# Side-chain swaps in a minibinder against a Methylobacterium protein

The starting design is an 82-residue helical minibinder that sits against a Methylobacterium protein of unassigned function, possibly a single domain of it.

Target sequence: MAPSGPAAAICPHRFSRWAWSEGLRAGQTVALLVQDLGQAEAMRLGLVRLGLRVVCLDCAGRGQALADSLSQSDAALVVVDTNLADVYAGLMGRLASYPAVWWNGPGADYASLDLALAEQA

Starting binder sequence: NSSNGDKISKEELREILEKAEAGDYKKAVEIAEEIVAGIDDETARNVLNQARSVAAVSDISPSAYEKLAEAFKEYVKKLIAQ

The predicted pose of the binder on its target:
Amino acid sequence: MAPSGPAAAICPHRFSRWAWSEGLRAGQTVALLVQDLGQAEAMRLGLVRLGLRVVCLDCAGRGQALADSLSQSDAALVVVDTNLADVYAGLMGRLASYPAVWWNGPGADYASLDLALAEQA
Amino acid sequence: NSSNGDKISKEELREILEKAEAGDYKKAVEIAEEIVAGIDDETARNVLNQARSVAAVSDISPSAYEKLAEAFKEYVKKLIAQ
């Protein structure tokens, strides 16, 4: 299924369990570079339940403006749509520090949300 | 054997860089994971996080892979040089 087709539903409860298992704790920030609004909202709900701050990044943003937004968020972790991998790659060299990256969508075999969420109860 | 107890060593960084220059980012990740498991060091975590992003995108986007790999190697070289 191409990323532009129907996006996979995100269960907020499973997303919370995954975030907790990754060591995220109240007061930390997670940034989202996720185009599908339904997915982004489900992720946000799961993260807010744990007391995490959420920053929704502008998927149409410019490279430096996007890098500034991510750096200023002080995110511990960023979720990136796999179809935005080139947008994220354009930030390299422009970040104040490098958050853990988790990939939403098909194709990734490291830090894959599709795989990790399938493992949550 | 081990680096100093608190920080990733230059020898460990050189080993990671060697794998990155060979294009073996899965092995670079494995090395960084063992280091991060053994010490609490922000630099080691940044190296791990960047290595994972390179490994992950190799099957997603060749252009993203090239950019991330170049940035990763430059980052590690700077750490070794300081």
């Amino acid at each position: 299924m191409a990323p532009s087709g129907p996006a996979a539903a995100i269960c907020p409860h499973r997303f919370s369990r995954w975030a907790w298992s990754e060591g995220l704790r109240a007061g930390q920030t997670v940034a989202l570079l996720v185009q599908d609004l339904g997915q982004a909202e489900a992720m946000r709900l799961g993260l807010v339940r744990l007391g995490l701050r959420v920053v929704c990044l502008d998927c149409a943003g410019r490279g430096q403006a996007l890098a500034d937004s991510l750096s200023q968020s002080d995110a511990a972790l960023v979720v990136v749509d796999t179809n935005l991998a080139d947008v994220y790659a354009g930030l390299m060299g422009r970040l104040a520090s490098y958050p853990a990256v988790w990939w939403n969508g098909p194709g990734a075999d490291y830090a894959s949300l599709d795989l990790a969420l399938a493992e949550q109860a | 054997n081990s680096s100093n107890g608190d920080k990733i060593s230059k020898e460990e960084l050189r080993e990671i860089l060697e794998k990155a220059e060979a294009g073996d980012y899965k092995k670079a990740v494995e090395i960084a994971e063992e280091i991060v498991a053994g010490i609490d060091d922000e630099t080691a975590r940044n190296v791990l996080n960047q290595a994972r992003s390179v490994a992950a995108v190799s099957d997603i986007s060749p252009s993203a892979y090239e950019k991330l790999a170049e940035a990763f190697k430059e980052y590690v070289k700077k750490l070794i040089a300081q």

The binder's third helix lies across target Tyr98, Trp103 and Tyr110, and its second helix also reaches Tyr110. The fourth helix rests on target Ala85, Ala89 and Met92, while binder Ser61, Ser63 and the backbone of Ala64 hydrogen-bond to target Asp86. All structures and binding changes described here are computed, not measured in the laboratory.

## Tyrosine in place of Leu68

The mutant with tyrosine in place of Leu68 is compared with the running best, initially the starting design, and its predicted binding is equivalent. On the fourth helix, leucine touches target Ala89 and Met92. The ring keeps both and adds Tyr88 to no evident benefit, so leucine stays.

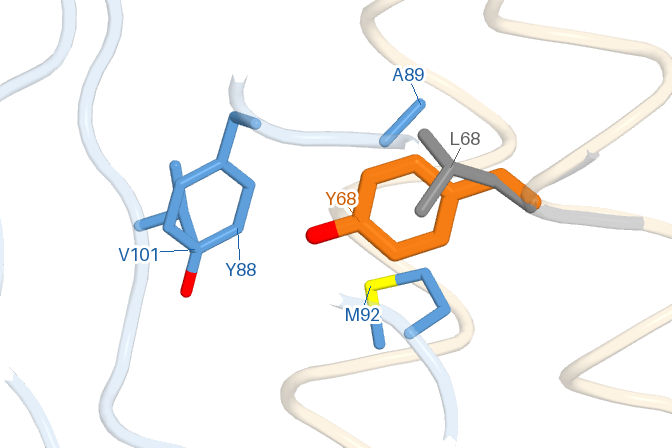
Tyrosine (orange) in place of binder Leu68 (gray), with target Tyr88, Ala89 and Met92 (blue). The close-ups each come from a single predicted structure, whose polar contacts are dashed; the text counts only contacts that most of the models share.

## Lysine in place of Leu68

Lysine in place of Leu68 is predicted to make a far poorer binder than the running best. The mutant cannot be placed reliably on the target, so its contacts are unknown. A charge plausibly suits the nonpolar surface of target Ala89 and Met92 badly.

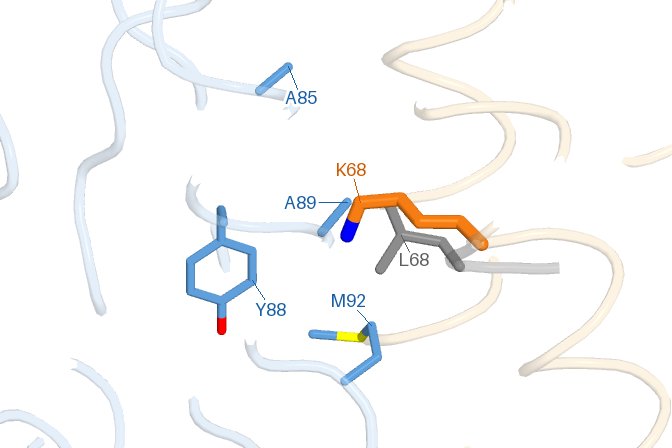
Lysine in place of Leu68, with target Ala85, Tyr88, Ala89 and Met92.

## Aspartate in place of Leu68

Once aspartate is introduced in place of Leu68, the modelled interaction weakens. Aspartate still meets target Ala89 and Met92, but neither side chain can compensate a carboxylate for the water it sheds, which probably explains the loss.

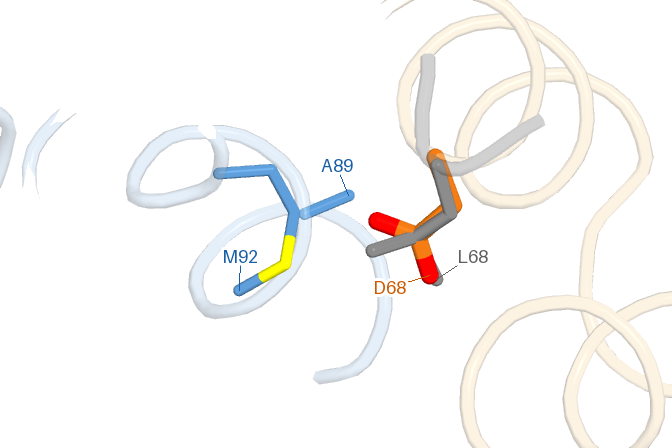
Aspartate in place of Leu68, beside target Ala89 and Met92.

## Valine in place of Ser53

Valine in place of Ser53 is predicted to enhance affinity over the running best. The serine, on the third helix, only grazes target Val101 and Trp103, whereas valine settles against Val101. Trading a hydroxyl for a branched hydrocarbon appears to suit this hydrophobic strand. The swap is carried forward.

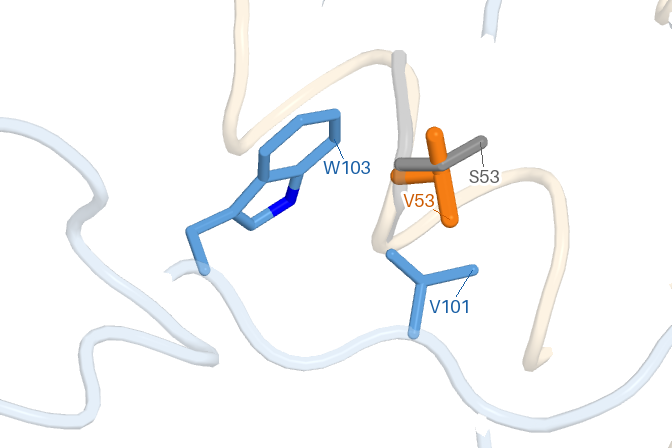
Valine in place of Ser53, near target Val101 and Trp103.

## Phenylalanine in place of Gln50

The mutant with phenylalanine in place of Gln50 is set against the running best, and its computed binding is better. Glutamine reaches from the third helix to target Tyr98 alone. Phenylalanine spans Tyr98 and Met92, and binder Val53 now meets that methionine too, suggesting a more continuous hydrophobic cluster. This mutant becomes the running best.

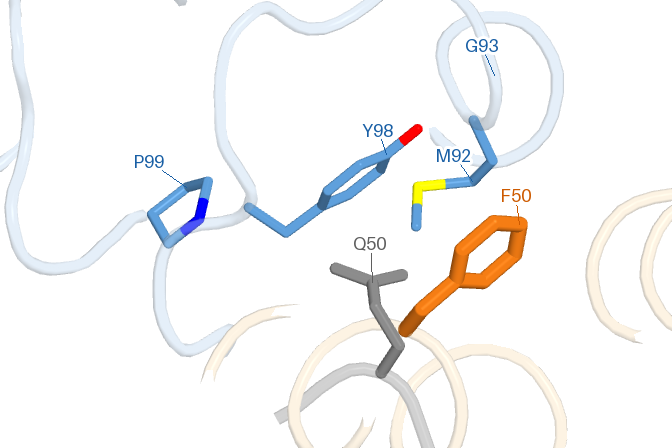
Phenylalanine in place of Gln50, with target Met92, Gly93 and Tyr98.

## Glutamine in place of Ile60

With glutamine in place of Ile60, the binder is expected to be on par with the running best. Isoleucine, at the end of the third helix, contacts target Thr82, Ala85, Trp103 and Ala108. Glutamine merely brushes Ala85 and Gly107, and binder Lys26 leaves target Tyr110. The contacts do not explain why this costs so little. Isoleucine stays.

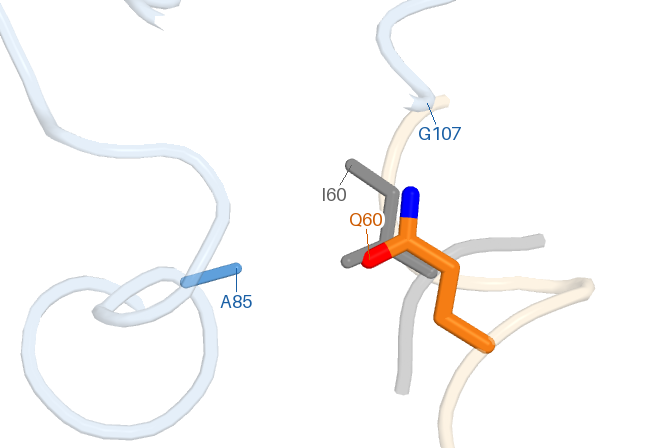
Glutamine in place of Ile60, near target Ala85 and Gly107, with the old binder overlaid on the new pose.

## Tyrosine in place of Ala55

Once tyrosine stands in place of Ala55, the predicted interaction strengthens. Both side chains contact target Tyr110 from the third helix, but the ring offers more surface. Binder Arg52 now lies against that target tyrosine and hydrogen-bonds to it, and binder Ala56 gains contact with it as Lys26 loses contact. Fuller enclosure of the target ring may account for the gain, and the swap is kept.

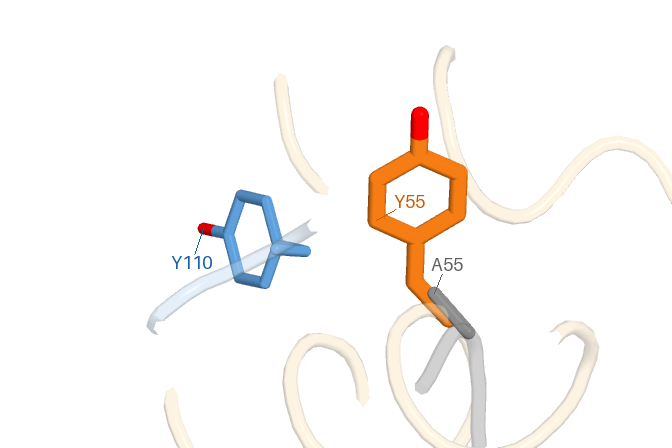
Tyrosine in place of Ala55, beside target Tyr110.

## Alanine in place of Asp59

Alanine in place of Asp59 is predicted to preserve the affinity of the running best. The swap removes a third-helix negative charge close to target Asp109, leaving only glancing contact with that residue and Gly107. Any relief may be offset by the loss of the backbone hydrogen bond from binder Ala64 to target Asp86. Aspartate remains.

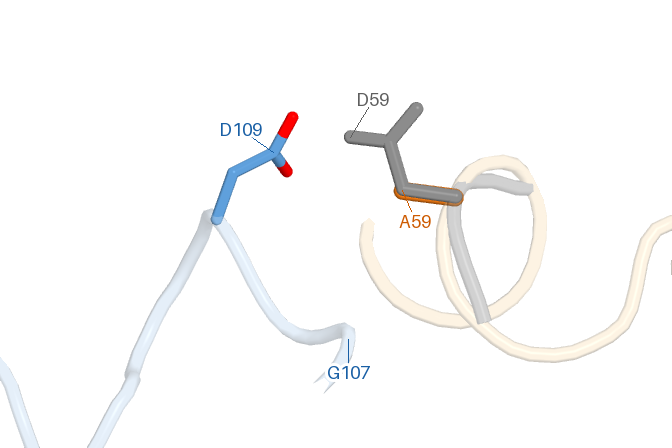
Alanine in place of Asp59, near target Gly107 and Asp109.

## Isoleucine in place of Asn46

The mutant carrying isoleucine in place of Asn46 is weighed against the running best, and its predicted binding is worse. On the third helix, asparagine touches target Ser97 and Tyr98 and hydrogen-bonds to the latter's backbone. Isoleucine cannot form that bond and touches only Tyr98, which also loses its contact with binder Tyr75. These losses together may explain the decline.

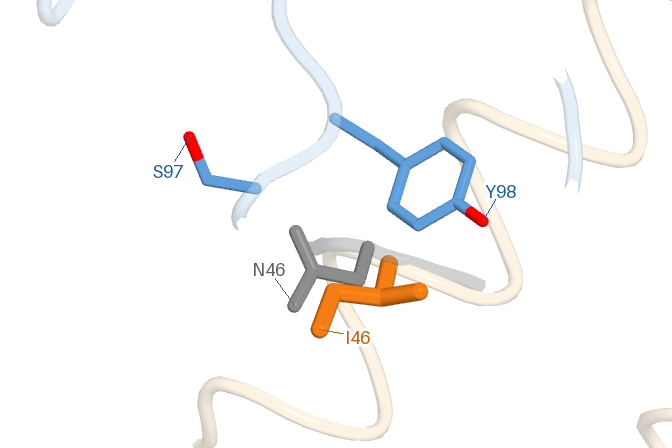
Isoleucine in place of Asn46, with target Ser97 and Tyr98.

## Phenylalanine in place of Val57

Phenylalanine in place of Val57 gives a binder predicted to match the running best. The ring keeps valine's contact with target Trp103 and extends from the third helix to Ala85 and Ala89. However, binder Val53, Ala56 and Ile60 part from target Tyr88, Tyr110 and Thr82, respectively. The added bulk seems only to redistribute packing, and valine is retained.

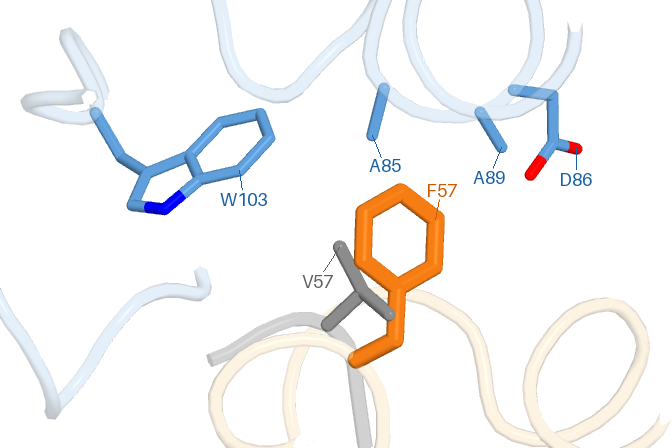
Phenylalanine in place of Val57, among target Ala85, Ala89 and Trp103.

## Tyrosine in place of Ala71

When tyrosine is introduced in place of Ala71, the modelled interaction holds at about the same strength. A marginal contact between this fourth-helix position and target Met92 becomes a full one. That methionine already has other binder partners, so further cover may add little. Alanine stays.

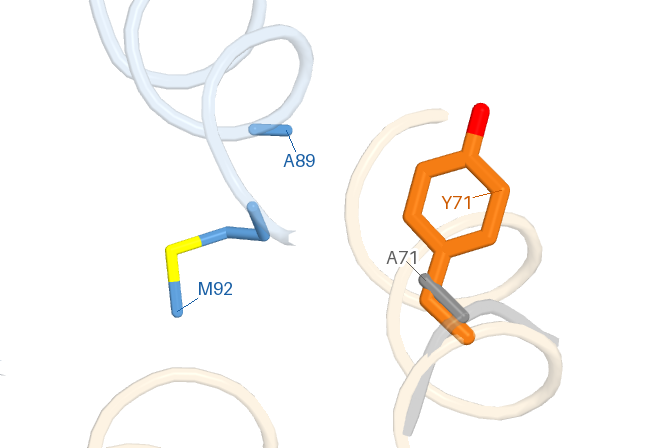
Tyrosine in place of Ala71, near target Ala89 and Met92.

## Phenylalanine in place of Leu68

Relative to the running best, phenylalanine in place of Leu68 is predicted to reduce affinity. It adds target Tyr88 to leucine's contacts with Ala89 and Met92, but binder Val53 loses its own contact with that tyrosine. Crowding is possible, although the similarly large tyrosine is tolerated at position 68 in the starting design, where the neighbouring binder residues differ.

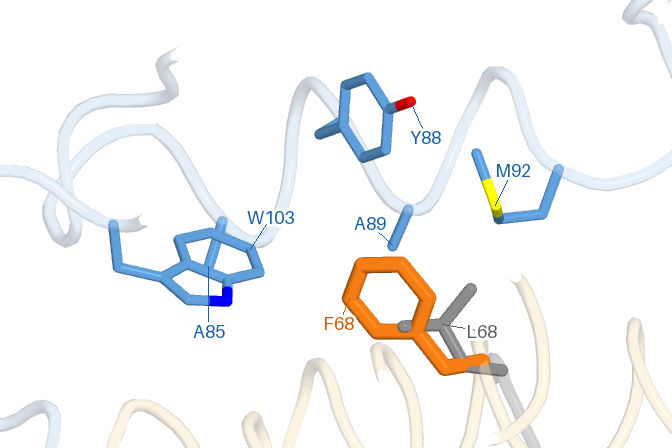
Phenylalanine in place of Leu68, with target Tyr88, Ala89 and Met92.

## Valine in place of Ala56

The mutant with valine in place of Ala56 is compared with the running best, and its computed binding is equivalent. Either residue contacts target Trp103 and Tyr110 from the third helix. Binder Ile60 gains target Ala85, while binder Ala64 loses its packing and hydrogen bond with target Asp86, changes that may cancel. The swap is not kept.

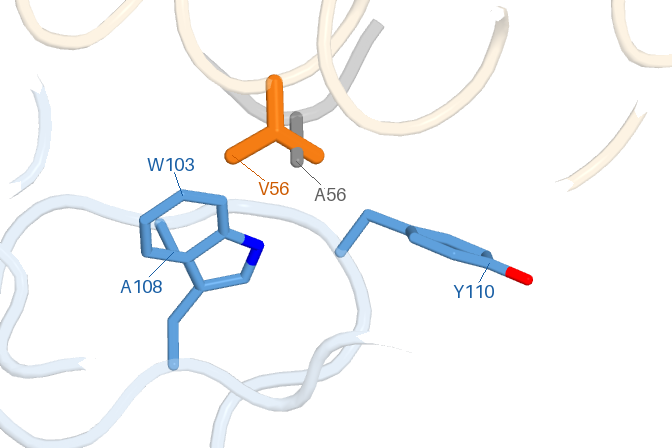
Valine in place of Ala56, beside target Trp103, Ala108 and Tyr110.

## Alanine in place of Leu68

Alanine in place of Leu68 is expected to make a better binder than the running best. The methyl group scarcely reaches leucine's partners, target Ala89 and Met92. Elsewhere, binder Phe50 gains target Gly93, and binder Lys67 forms a salt bridge with target Asp86 and a hydrogen bond to its backbone. A small, uncharged residue may let the helices seat more favorably. The swap is carried forward.

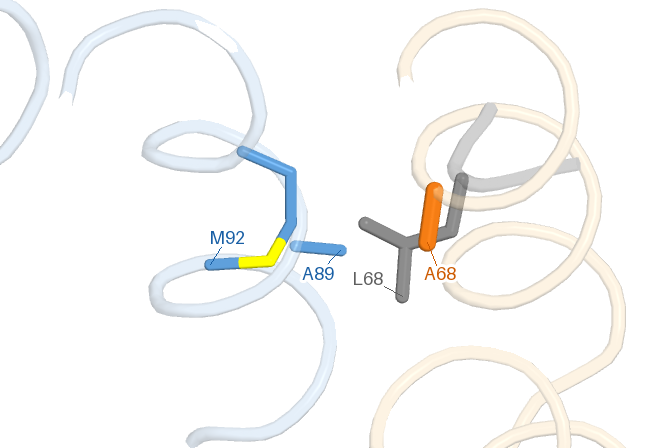
Alanine in place of Leu68, near target Ala89 and Met92.

## Tyrosine in place of Val29

Once tyrosine is put in place of Val29, predicted binding is essentially unchanged. From the second helix, valine hardly reaches target Tyr110, whereas the new ring rests on it. The third helix already covers that residue, and binder Phe50 loses target Gly93, either of which could limit the benefit. Valine remains.

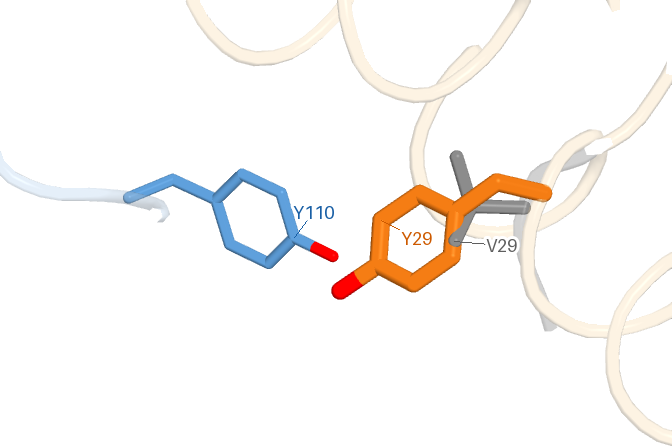
Tyrosine in place of Val29, with target Tyr110.

## Glutamate in place of Asp59

Glutamate in place of Asp59 is predicted to preserve affinity relative to the running best. The longer side chain still holds a negative charge near target Asp109, so the electrostatics probably change little. Aspartate is retained.

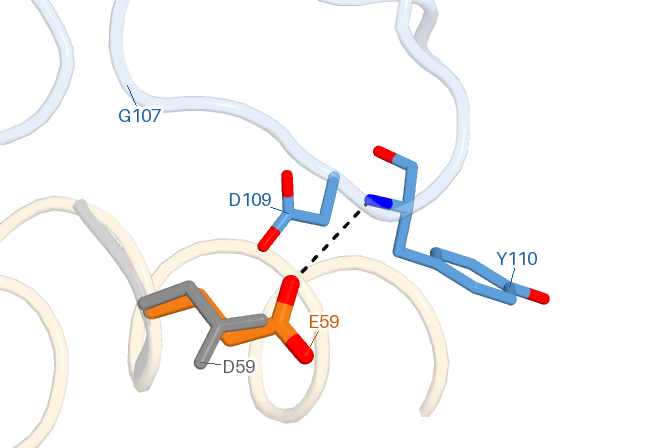
Glutamate in place of Asp59, near target Gly107, Asp109 and Tyr110.

## Leucine in place of Asn46

The mutant bearing leucine in place of Asn46 is set against the running best, and its modelled binding is equivalent. Like isoleucine, leucine touches target Tyr98 but gives up Ser97 and the backbone hydrogen bond; binder Phe50 also loses target Gly93. The bond therefore seems dispensable, and isoleucine's penalty may instead reflect its branching close to the helix backbone or the lost contact of binder Tyr75. Asparagine stays.

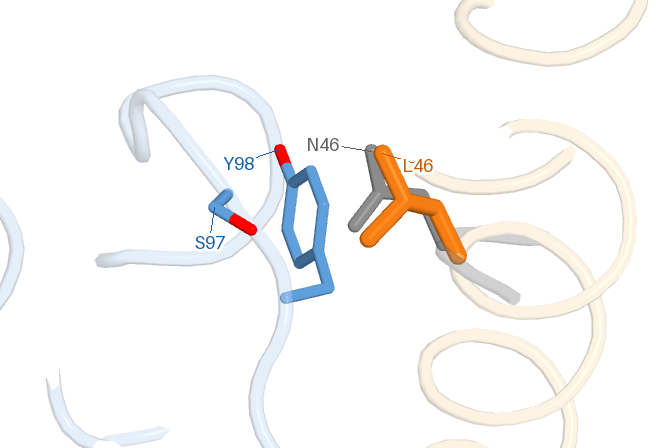
Leucine in place of Asn46, beside target Ser97 and Tyr98.

## Tryptophan in place of Ile60

With tryptophan in place of Ile60, the binder is predicted to be level with the running best. The indole keeps target Thr82, Trp103 and Ala108 and adds Ala85 and Gly107. Perhaps offsetting this, binder Ser61 and Lys67 lose hydrogen bonds to target Asp86, and binder Phe50 leaves target Gly93. Isoleucine is retained.

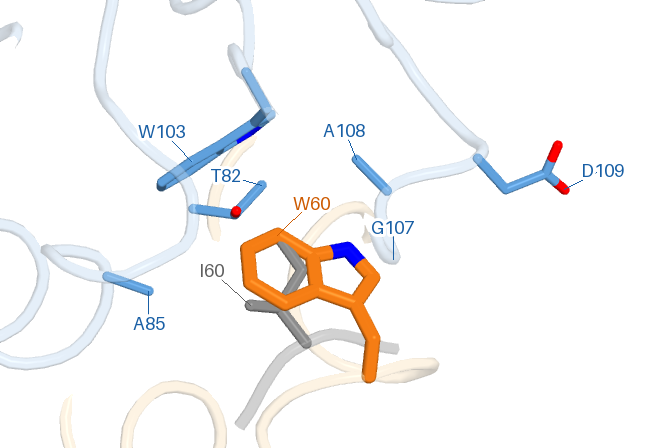
Tryptophan in place of Ile60, among target Thr82, Ala85, Trp103, Gly107 and Ala108.

## The best design and what the target favors

The best design overall has phenylalanine in place of Gln50, valine in place of Ser53, tyrosine in place of Ala55 and alanine in place of Leu68. It is predicted to bind far better than the starting design, and its interface is modelled with confidence.

Final binder sequence: NSSNGDKISKEELREILEKAEAGDYKKAVEIAEEIVAGIDDETARNVLNFARVVYAVSDISPSAYEKAAEAFKEYVKKLIAQ

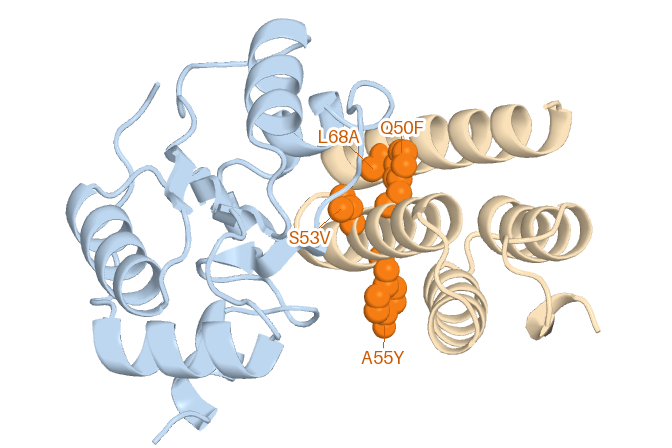
The final complex, with the target pale blue, the binder pale orange and side chains that differ from the start as orange spheres.

The predictions favor a third helix that presents nonpolar and aromatic side chains to the target. Binder position 50 suits an aromatic ring spanning target Met92 and Tyr98, and position 53 a compact hydrophobic residue against target Val101. Position 55 suits a tyrosine, which joins binder Arg52 around target Tyr110. Binder Ala56, Val57 and Ile60 cover target Trp103, and the larger residues tried there bring no predicted gain. Polar contacts flank this core, with binder Asn46 and Asn49 bonding to the backbone of target Tyr98, and binder Ser61, Ser63, Lys67 and the Ala64 backbone engaging target Asp86.

At binder position 68 the predictions favor a small, uncharged side chain. They disfavor aspartate and especially lysine there, as well as phenylalanine once the third-helix swaps are present, and they disfavor isoleucine at position 46. Tyrosine at binder position 29 or 71 is neutral, as is removing the charge at 59. Added bulk is thus favored only at particular sites, and is best avoided where it pulls neighbouring binder residues off the target for no net gain.